A binder for this site on the tRNA(fMet)-specific endonuclease VapC from Sphingomonadaceae faces a mixed chemical problem. Acidic and basic side chains lie beside exposed hydrophobic ones on helices and loops, so covering the nonpolar surface risks burying polar groups without partners. All structures and binding effects described here are inferred by computation, not observed.

The target sequence is: MADPVYLLDSNICIYVLEGGGSSLRDQIERCTPGEIVISSISYAEVMRGIPALEADKIEKAERFFDFFGVQEFSRAAALCYRDIPFKRGSFDRLIAAHALSLGLVVVTNNEDDFADVPGLKVENWTN

The starting antibody Fv is: VH: QVQLKESGPGILQPSQTLSLTCSFSGFSNKAYALVASWIRQPSGKGLEWLAHIDLFGDKRYNPSLKSRLKISKDTSNNQVFLKITSVDTADTATYYCVQAMMLYWGQGTSVTVSS VL: DIVLTQSPGSLAVSLGQRATISCRASESLEISGRDYLHWYQQKPGQPPKLLIYRASVLQSGIPDRFSGSGSRTDFTLTINPVEADDVATYYCQQKYEYPLTFGAGTKLEIK

A model of the two together, with the target as the first chain:
């Protein structure tokens, strides 16, 4: 397994689970296993959005998260959050802090959501 | 440790259907194991990509053989399959399965199509 | 379809010398600063073995006398110094777009 390089944001996780476009899927498959990881913040958002009776969707999502690996939101990530510009009602701030703490590139479908975060590297794989 | 093993009929006759199986072992319960390509190599010649099944179950085929190829997988048994219909002597080759994200190759299985 | 042209077709090199193998792609293989070209070594009777991925990243367990360089359309595999165990055929492969394609191969021999 390679060292982590990329952190998927919550919307990318959802897009993949819904059968996202070929560009995103091809780029994921070009990566070496272990390079893509996911924040526990994104895990929480995605799983909260799946109705409890949708057992097949829950199982699919759990396999997806097991496939990439969920990174625990650490004290170091929490400290990085302190320096990120505030944005009410946004878990993107915590995801960005997590990526900064690990030195990872955020993968998103909307770079503008992260444009105000100093030092954050961002890529869009949905183009 | 990760291993891929191909199996097939060895020898078959023209017009028959070639059925190949790739068995994956040494993977934890991750979906990585069943992201696979099939690639063939005639003796002393280059490598030709045949088919791919992706992380999401979507399939891609070499356009020059597309109507003859069918790739599928069985997640329960950690297997990926390839069928080639209406085989001809030109289909004689060593057939490899490849774990497409780790780029690990099986040892290959030799297939001879003879009349 | 992306055509990969390898040169030379065969190469004879003395032990301890440098071997250089070229792969030229008919289109750029770059996405976001990364080049999706891989190098494989194949010894007789064996499957191909990954040496270098994404043009320049050395695969785990491969000696650092193997290196890859180049970008976009022009790529080079370098073996320095060449050892007896390096007698093999070397292939480049692109994973930029389907259909996936390979170079025709370069045979390395010891002179």

Binder residues are marked HC (heavy chain) or LC (light chain), and unmarked residues belong to the target. Numbering is sequential along each chain. Each mutant derives from the template, the best design so far.

The first mutant changes HC Ala100 to Phe in CDR-H3 and LC Gln59 to Phe in CDR-L2, where neither original residue makes steady contact. Carrying both, the binder is predicted to interact more strongly than the starting design, and it becomes the template. HC Phe100 rests against Met1, Pro33 and Phe67, and LC Phe59 against Met1, suggesting a gain from burying nonpolar surface.

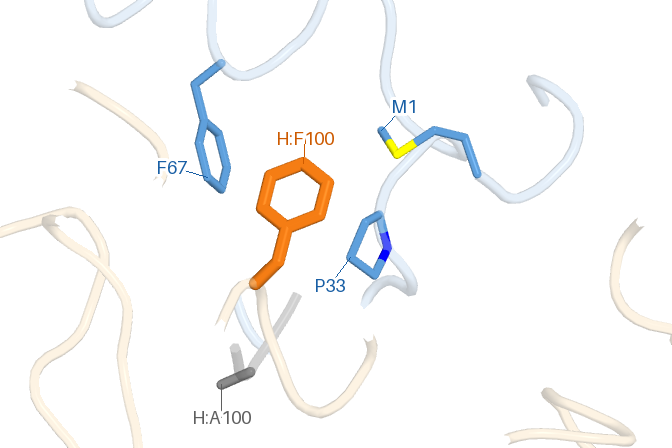
HC Ala100 to Phe near Met1, Pro33 and Phe67, with the old binder overlaid on the new pose, the old side chain gray, the new one orange and target residues blue. Here and below, any dashes link polar atoms that lie close in one sampled model; the text goes by what most predictions agree on, which may be fewer bonds.

The next mutant combines HC Ala31 to Ser, at a CDR-H1 position touching Arg63 and Phe67, with HC Phe100 to Gly and LC Phe59 to Leu. This form is modelled to perform worse than the template. All three replacements only graze the target, so lost packing is the likely cause.

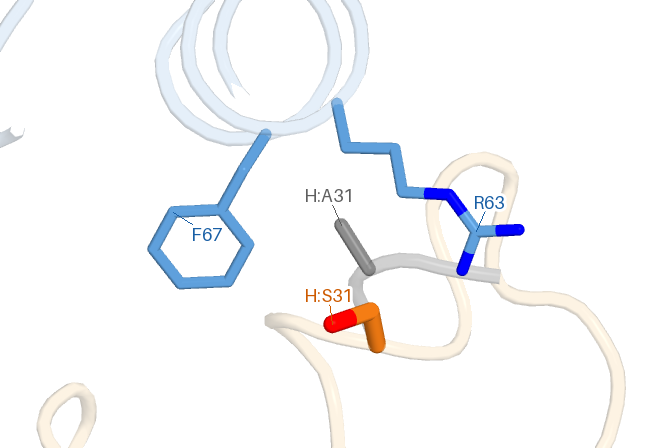
HC Ala31 to Ser beside Arg63 and Phe67.

LC Tyr53 to Ser, LC Arg54 to Asn and LC Phe59 to Lys replace, respectively, a framework ring lying against Ala2, Thr32 and Glu35, a CDR-L2 salt bridge to Glu35, and a contact with Met1. For this variant, predicted binding is about unchanged. The new residues make little contact, but LC Arg34 in CDR-L1 now pairs with Glu35, which may compensate.

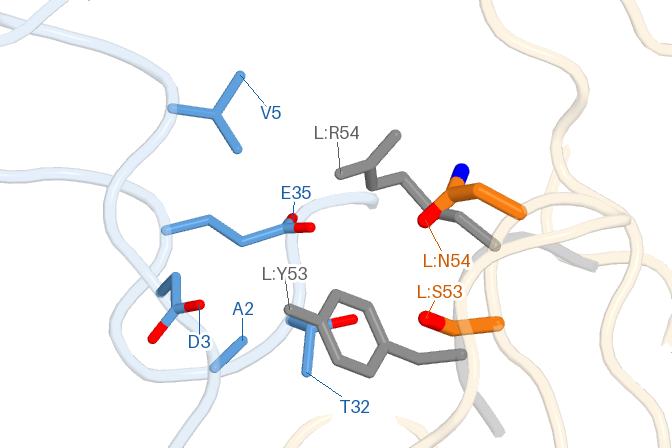
LC Tyr53 to Ser and LC Arg54 to Asn near Ala2, Thr32 and Glu35.

HC Tyr32 to Glu removes a CDR-H1 ring from Phe67, while LC Tyr53 to Asn removes the framework ring from Ala2, Thr32 and Glu35. Computed binding goes up, and both mutations enter the template. HC Glu32 only brushes Asp66 and Phe67, whereas LC Asn53 hydrogen-bonds to Thr32 and Glu35. A compact amide plausibly suits this polar pair, although its contribution is not isolated.

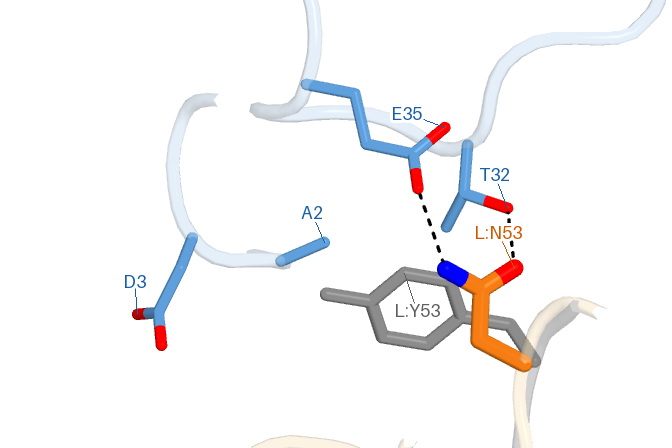
LC Tyr53 to Asn near Ala2, Thr32 and Glu35.

HC Glu32 to Leu and HC Phe100 to Val accompany HC Leu55 to Ile, at a CDR-H2 position that touches Phe67 and Phe68 and bonds to Glu29 through its backbone. The predicted effect is detrimental. HC Leu32 reaches Phe67, and HC Ile55 keeps its predecessor's partners and adds Ile28, but HC Val100 retains only Pro33. Its loss of Met1 and Phe67 may outweigh those gains.

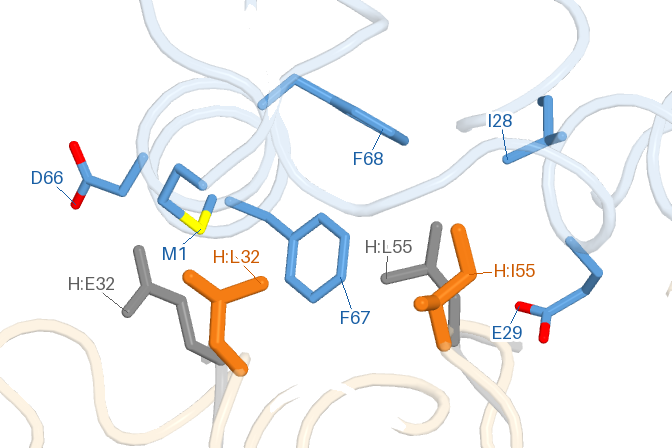
HC Leu55 to Ile and HC Glu32 to Leu near Ile28, Glu29, Phe67 and Phe68.

HC Phe100 to Gly deletes the ring on Met1, Pro33 and Phe67, and LC Asn53 to Tyr replaces the amide bonded to Thr32 and Glu35. With these mutations, the modelled interaction is weaker than the template's. The glycine scarcely reaches Pro33, and the tyrosine packs without hydrogen bonding; either loss could contribute.

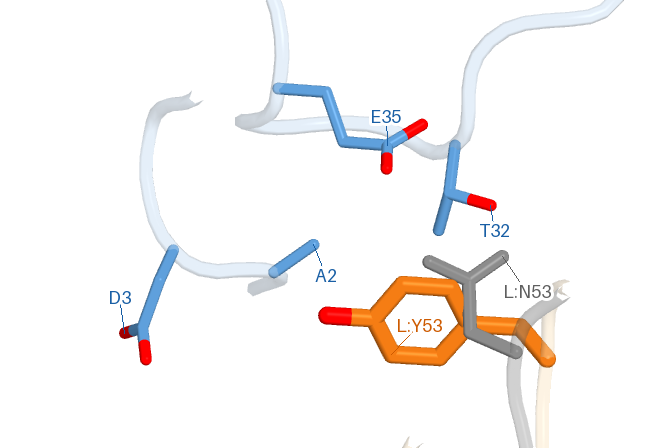
LC Asn53 to Tyr beside Ala2, Thr32 and Glu35.

LC Tyr36 to Ala alters a CDR-L1 residue that hydrogen-bonds to Gln27 and lies against Arg30, while LC Arg54 to Asp reverses the charge paired with Glu35. This form is predicted to perform far worse than the template. The alanine makes no lasting contact, the aspartate sits near Glu35, and the binder shifts on the target. Charge repulsion probably compounds the loss of the tyrosine.

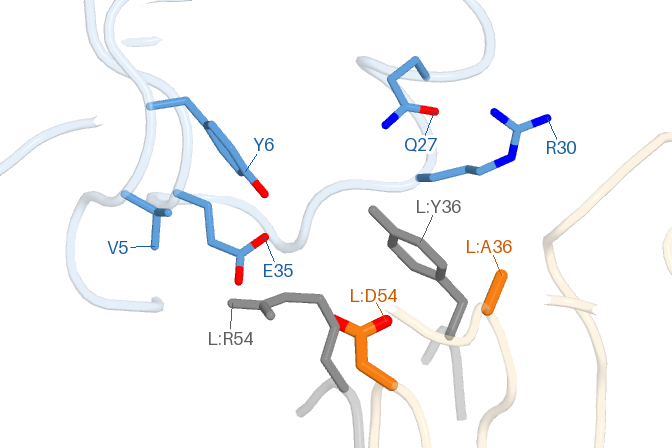
LC Arg54 to Asp and LC Tyr36 to Ala near Gln27, Arg30 and Glu35.

The same positions change as LC Tyr36 to Ser and LC Arg54 to Asn, joined by HC Phe56 to Trp where CDR-H2 meets Val16 and Arg25. For this mutant, binding is expected to deteriorate. The tryptophan adds Gly19, Ile28 and a hydrogen bond to the Val16 backbone. This apparently cannot offset losing the light-chain bonds to Gln27 and Glu35 and the HC Leu55 bond to Glu29.

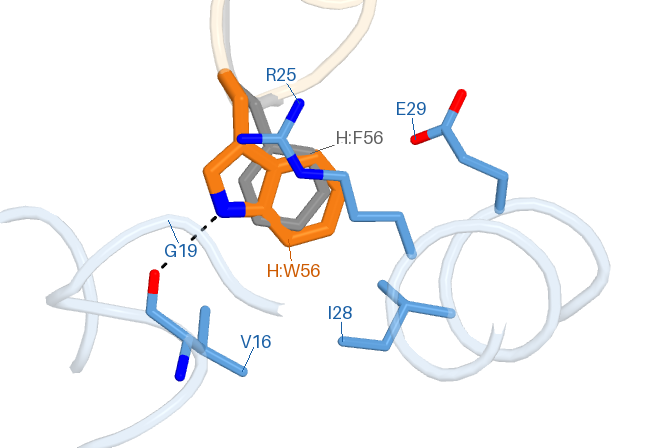
HC Phe56 to Trp near Val16, Gly19, Arg25 and Ile28.

LC Arg54 to His changes the partner of Glu35, and LC Tyr96 to Phe changes a CDR-L3 residue whose backbone bonds to Arg30. Predicted binding goes down. The backbone bond survives, the histidine hydrogen-bonds to Glu35, and LC Arg34 moves from Glu123 to Glu35. These contacts do not clearly explain the decline, since an earlier mutant tolerates losing the LC Arg54 salt bridge.

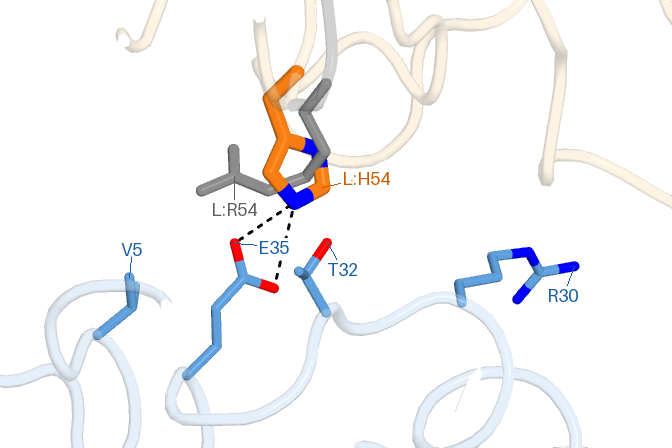
LC Arg54 to His near Arg30, Thr32 and Glu35.

HC Asn29 to Gln lengthens a CDR-H1 side chain bonded to the Asp66 backbone, and LC Tyr98 to Phe removes a hydroxyl from a CDR-L3 residue grazing Glu29. The computed effect is unfavorable. The glutamine preserves the Asp66 contacts, but LC Phe98 disengages and HC Leu55 loses its bond to Glu29, hinting that the surroundings of this glutamate are sensitive.

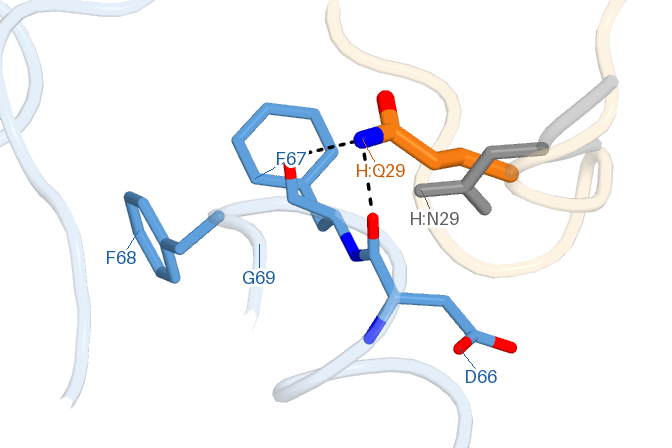
HC Asn29 to Gln beside Asp66 and Phe67.

HC Leu55 to Pro and LC Tyr36 to Gly replace hydrogen-bond partners of Glu29 and Gln27, respectively. Carrying them, the binder has a far weaker predicted interaction than the template. It cannot be placed reliably on the target, so its contacts are unknown. Proline lacks a backbone NH to donate and glycine has no side chain, and either could be responsible.

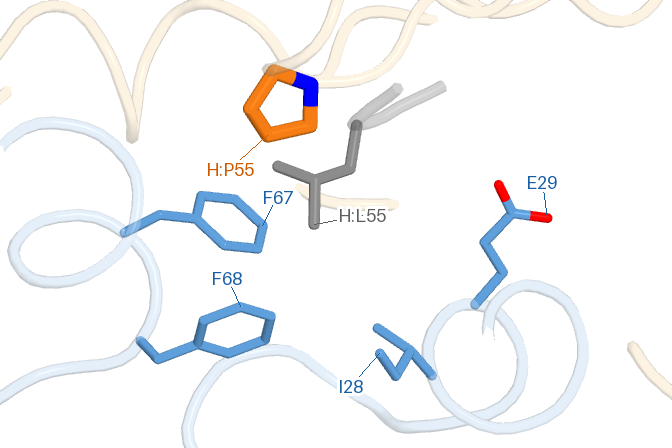
HC Leu55 to Pro with Ile28, Glu29, Phe67 and Phe68.

HC His52 to Met replaces another CDR-H2 hydrogen-bond partner of Glu29, alongside HC Phe56 to Leu against Val16 and Arg25, and LC Phe59 to Asn against Met1 and Ala2. For this variant, modelled binding deteriorates sharply. The leucine keeps both neighbors, but the methionine and asparagine make no steady contact, and the HC Leu55 backbone bond disappears. Disrupted bonding to Glu29 is a plausible cause, even though HC Arg60 and LC Tyr98 now engage it.

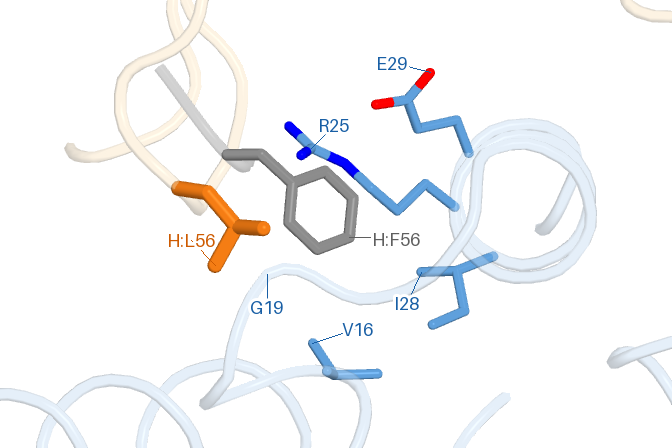
HC Phe56 to Leu near Val16, Arg25 and Ile28.

HC Ala31 to Ser and HC Glu32 to Leu alter residues beside Phe67, while LC Phe59 to Leu removes the ring on Met1 and Ala2. This form is computed to fare worse than the template. HC Leu32 meets Arg63 and Phe67, but HC Ser31 trades Phe67 for Arg63, LC Leu59 keeps only Ala2, and HC Asn29 loses its bond to Asp66. The losses presumably dominate.

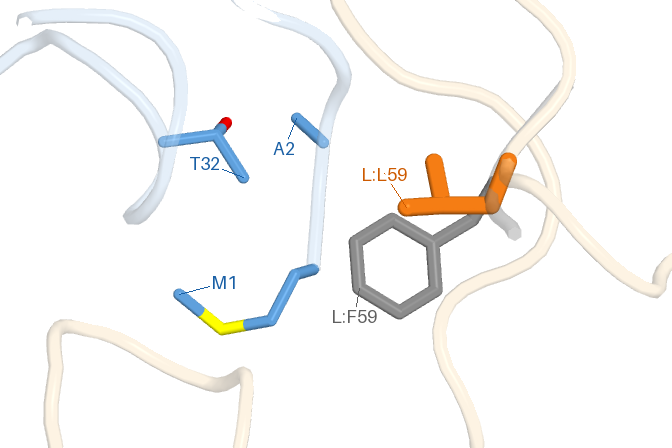
LC Phe59 to Leu near Met1, Ala2 and Thr32.

HC Phe100 to Ala and LC Arg54 to Ser remove the CDR-H3 ring and the Glu35 salt bridge, while HC Met101 to Asn replaces a side chain lying against Glu29, Pro33 and Phe67. Predicted binding rises, and this mutant becomes the template. The alanine and serine make only glancing contact, but HC Asn101 hydrogen-bonds to the backbone of Glu29 and Cys31 while still touching Pro33, and LC Arg34 switches from Glu123 to Glu35. The new backbone bonds may repay the lost packing, though no single mutation can be credited.

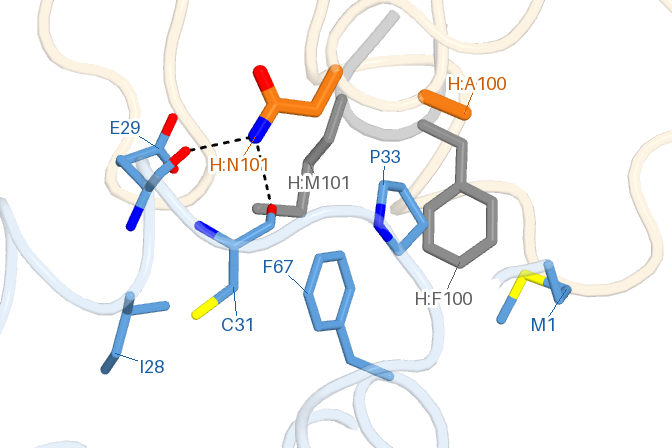
HC Met101 to Asn and HC Phe100 to Ala near Glu29, Cys31, Pro33 and Phe67.

This mutant is the best design overall, with a confidently modelled interface and far better predicted binding than the start. It retains HC Tyr32 to Glu, HC Met101 to Asn, LC Tyr53 to Asn, LC Arg54 to Ser and LC Gln59 to Phe.

Its sequence is: VH: QVQLKESGPGILQPSQTLSLTCSFSGFSNKAEALVASWIRQPSGKGLEWLAHIDLFGDKRYNPSLKSRLKISKDTSNNQVFLKITSVDTADTATYYCVQANMLYWGQGTSVTVSS VL: DIVLTQSPGSLAVSLGQRATISCRASESLEISGRDYLHWYQQKPGQPPKLLINSASVLFSGIPDRFSGSGSRTDFTLTINPVEADDVATYYCQQKYEYPLTFGAGTKLEIK

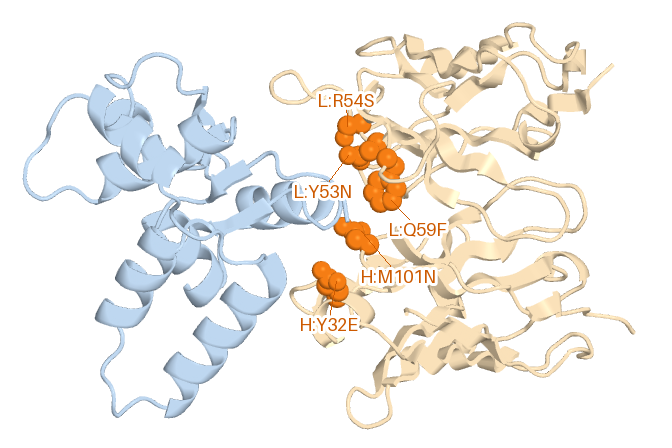
The final complex, with the target pale blue, the binder pale orange and side chains that differ from the start as orange spheres.

The predictions favor a binder that satisfies the polar groups from Arg25 to Glu35. HC His52 and the HC Leu55 backbone hold Glu29, while short amides at HC 101 and LC 53 engage the neighboring backbone, Thr32 and Glu35. LC Tyr36 offers a hydrogen bond to Gln27 and a ring to Arg30, and HC Asp58, HC Arg60 and LC Arg34 complement the charges of Arg25, Asp26 and Glu35. Around these, nonpolar side chains are preferred at HC 31 and HC 55 for Phe67, HC 56 for Val16, and LC 59 for Met1 and Ala2.

Phenylalanine at HC 100 and arginine at LC 54 appear dispensable when other contacts compensate. Although every mutation is assessed in combination, the predictions argue against proline at HC 55, a nonpolar residue at HC 52, a small residue at LC 36, and an acid at LC 54 facing Glu35.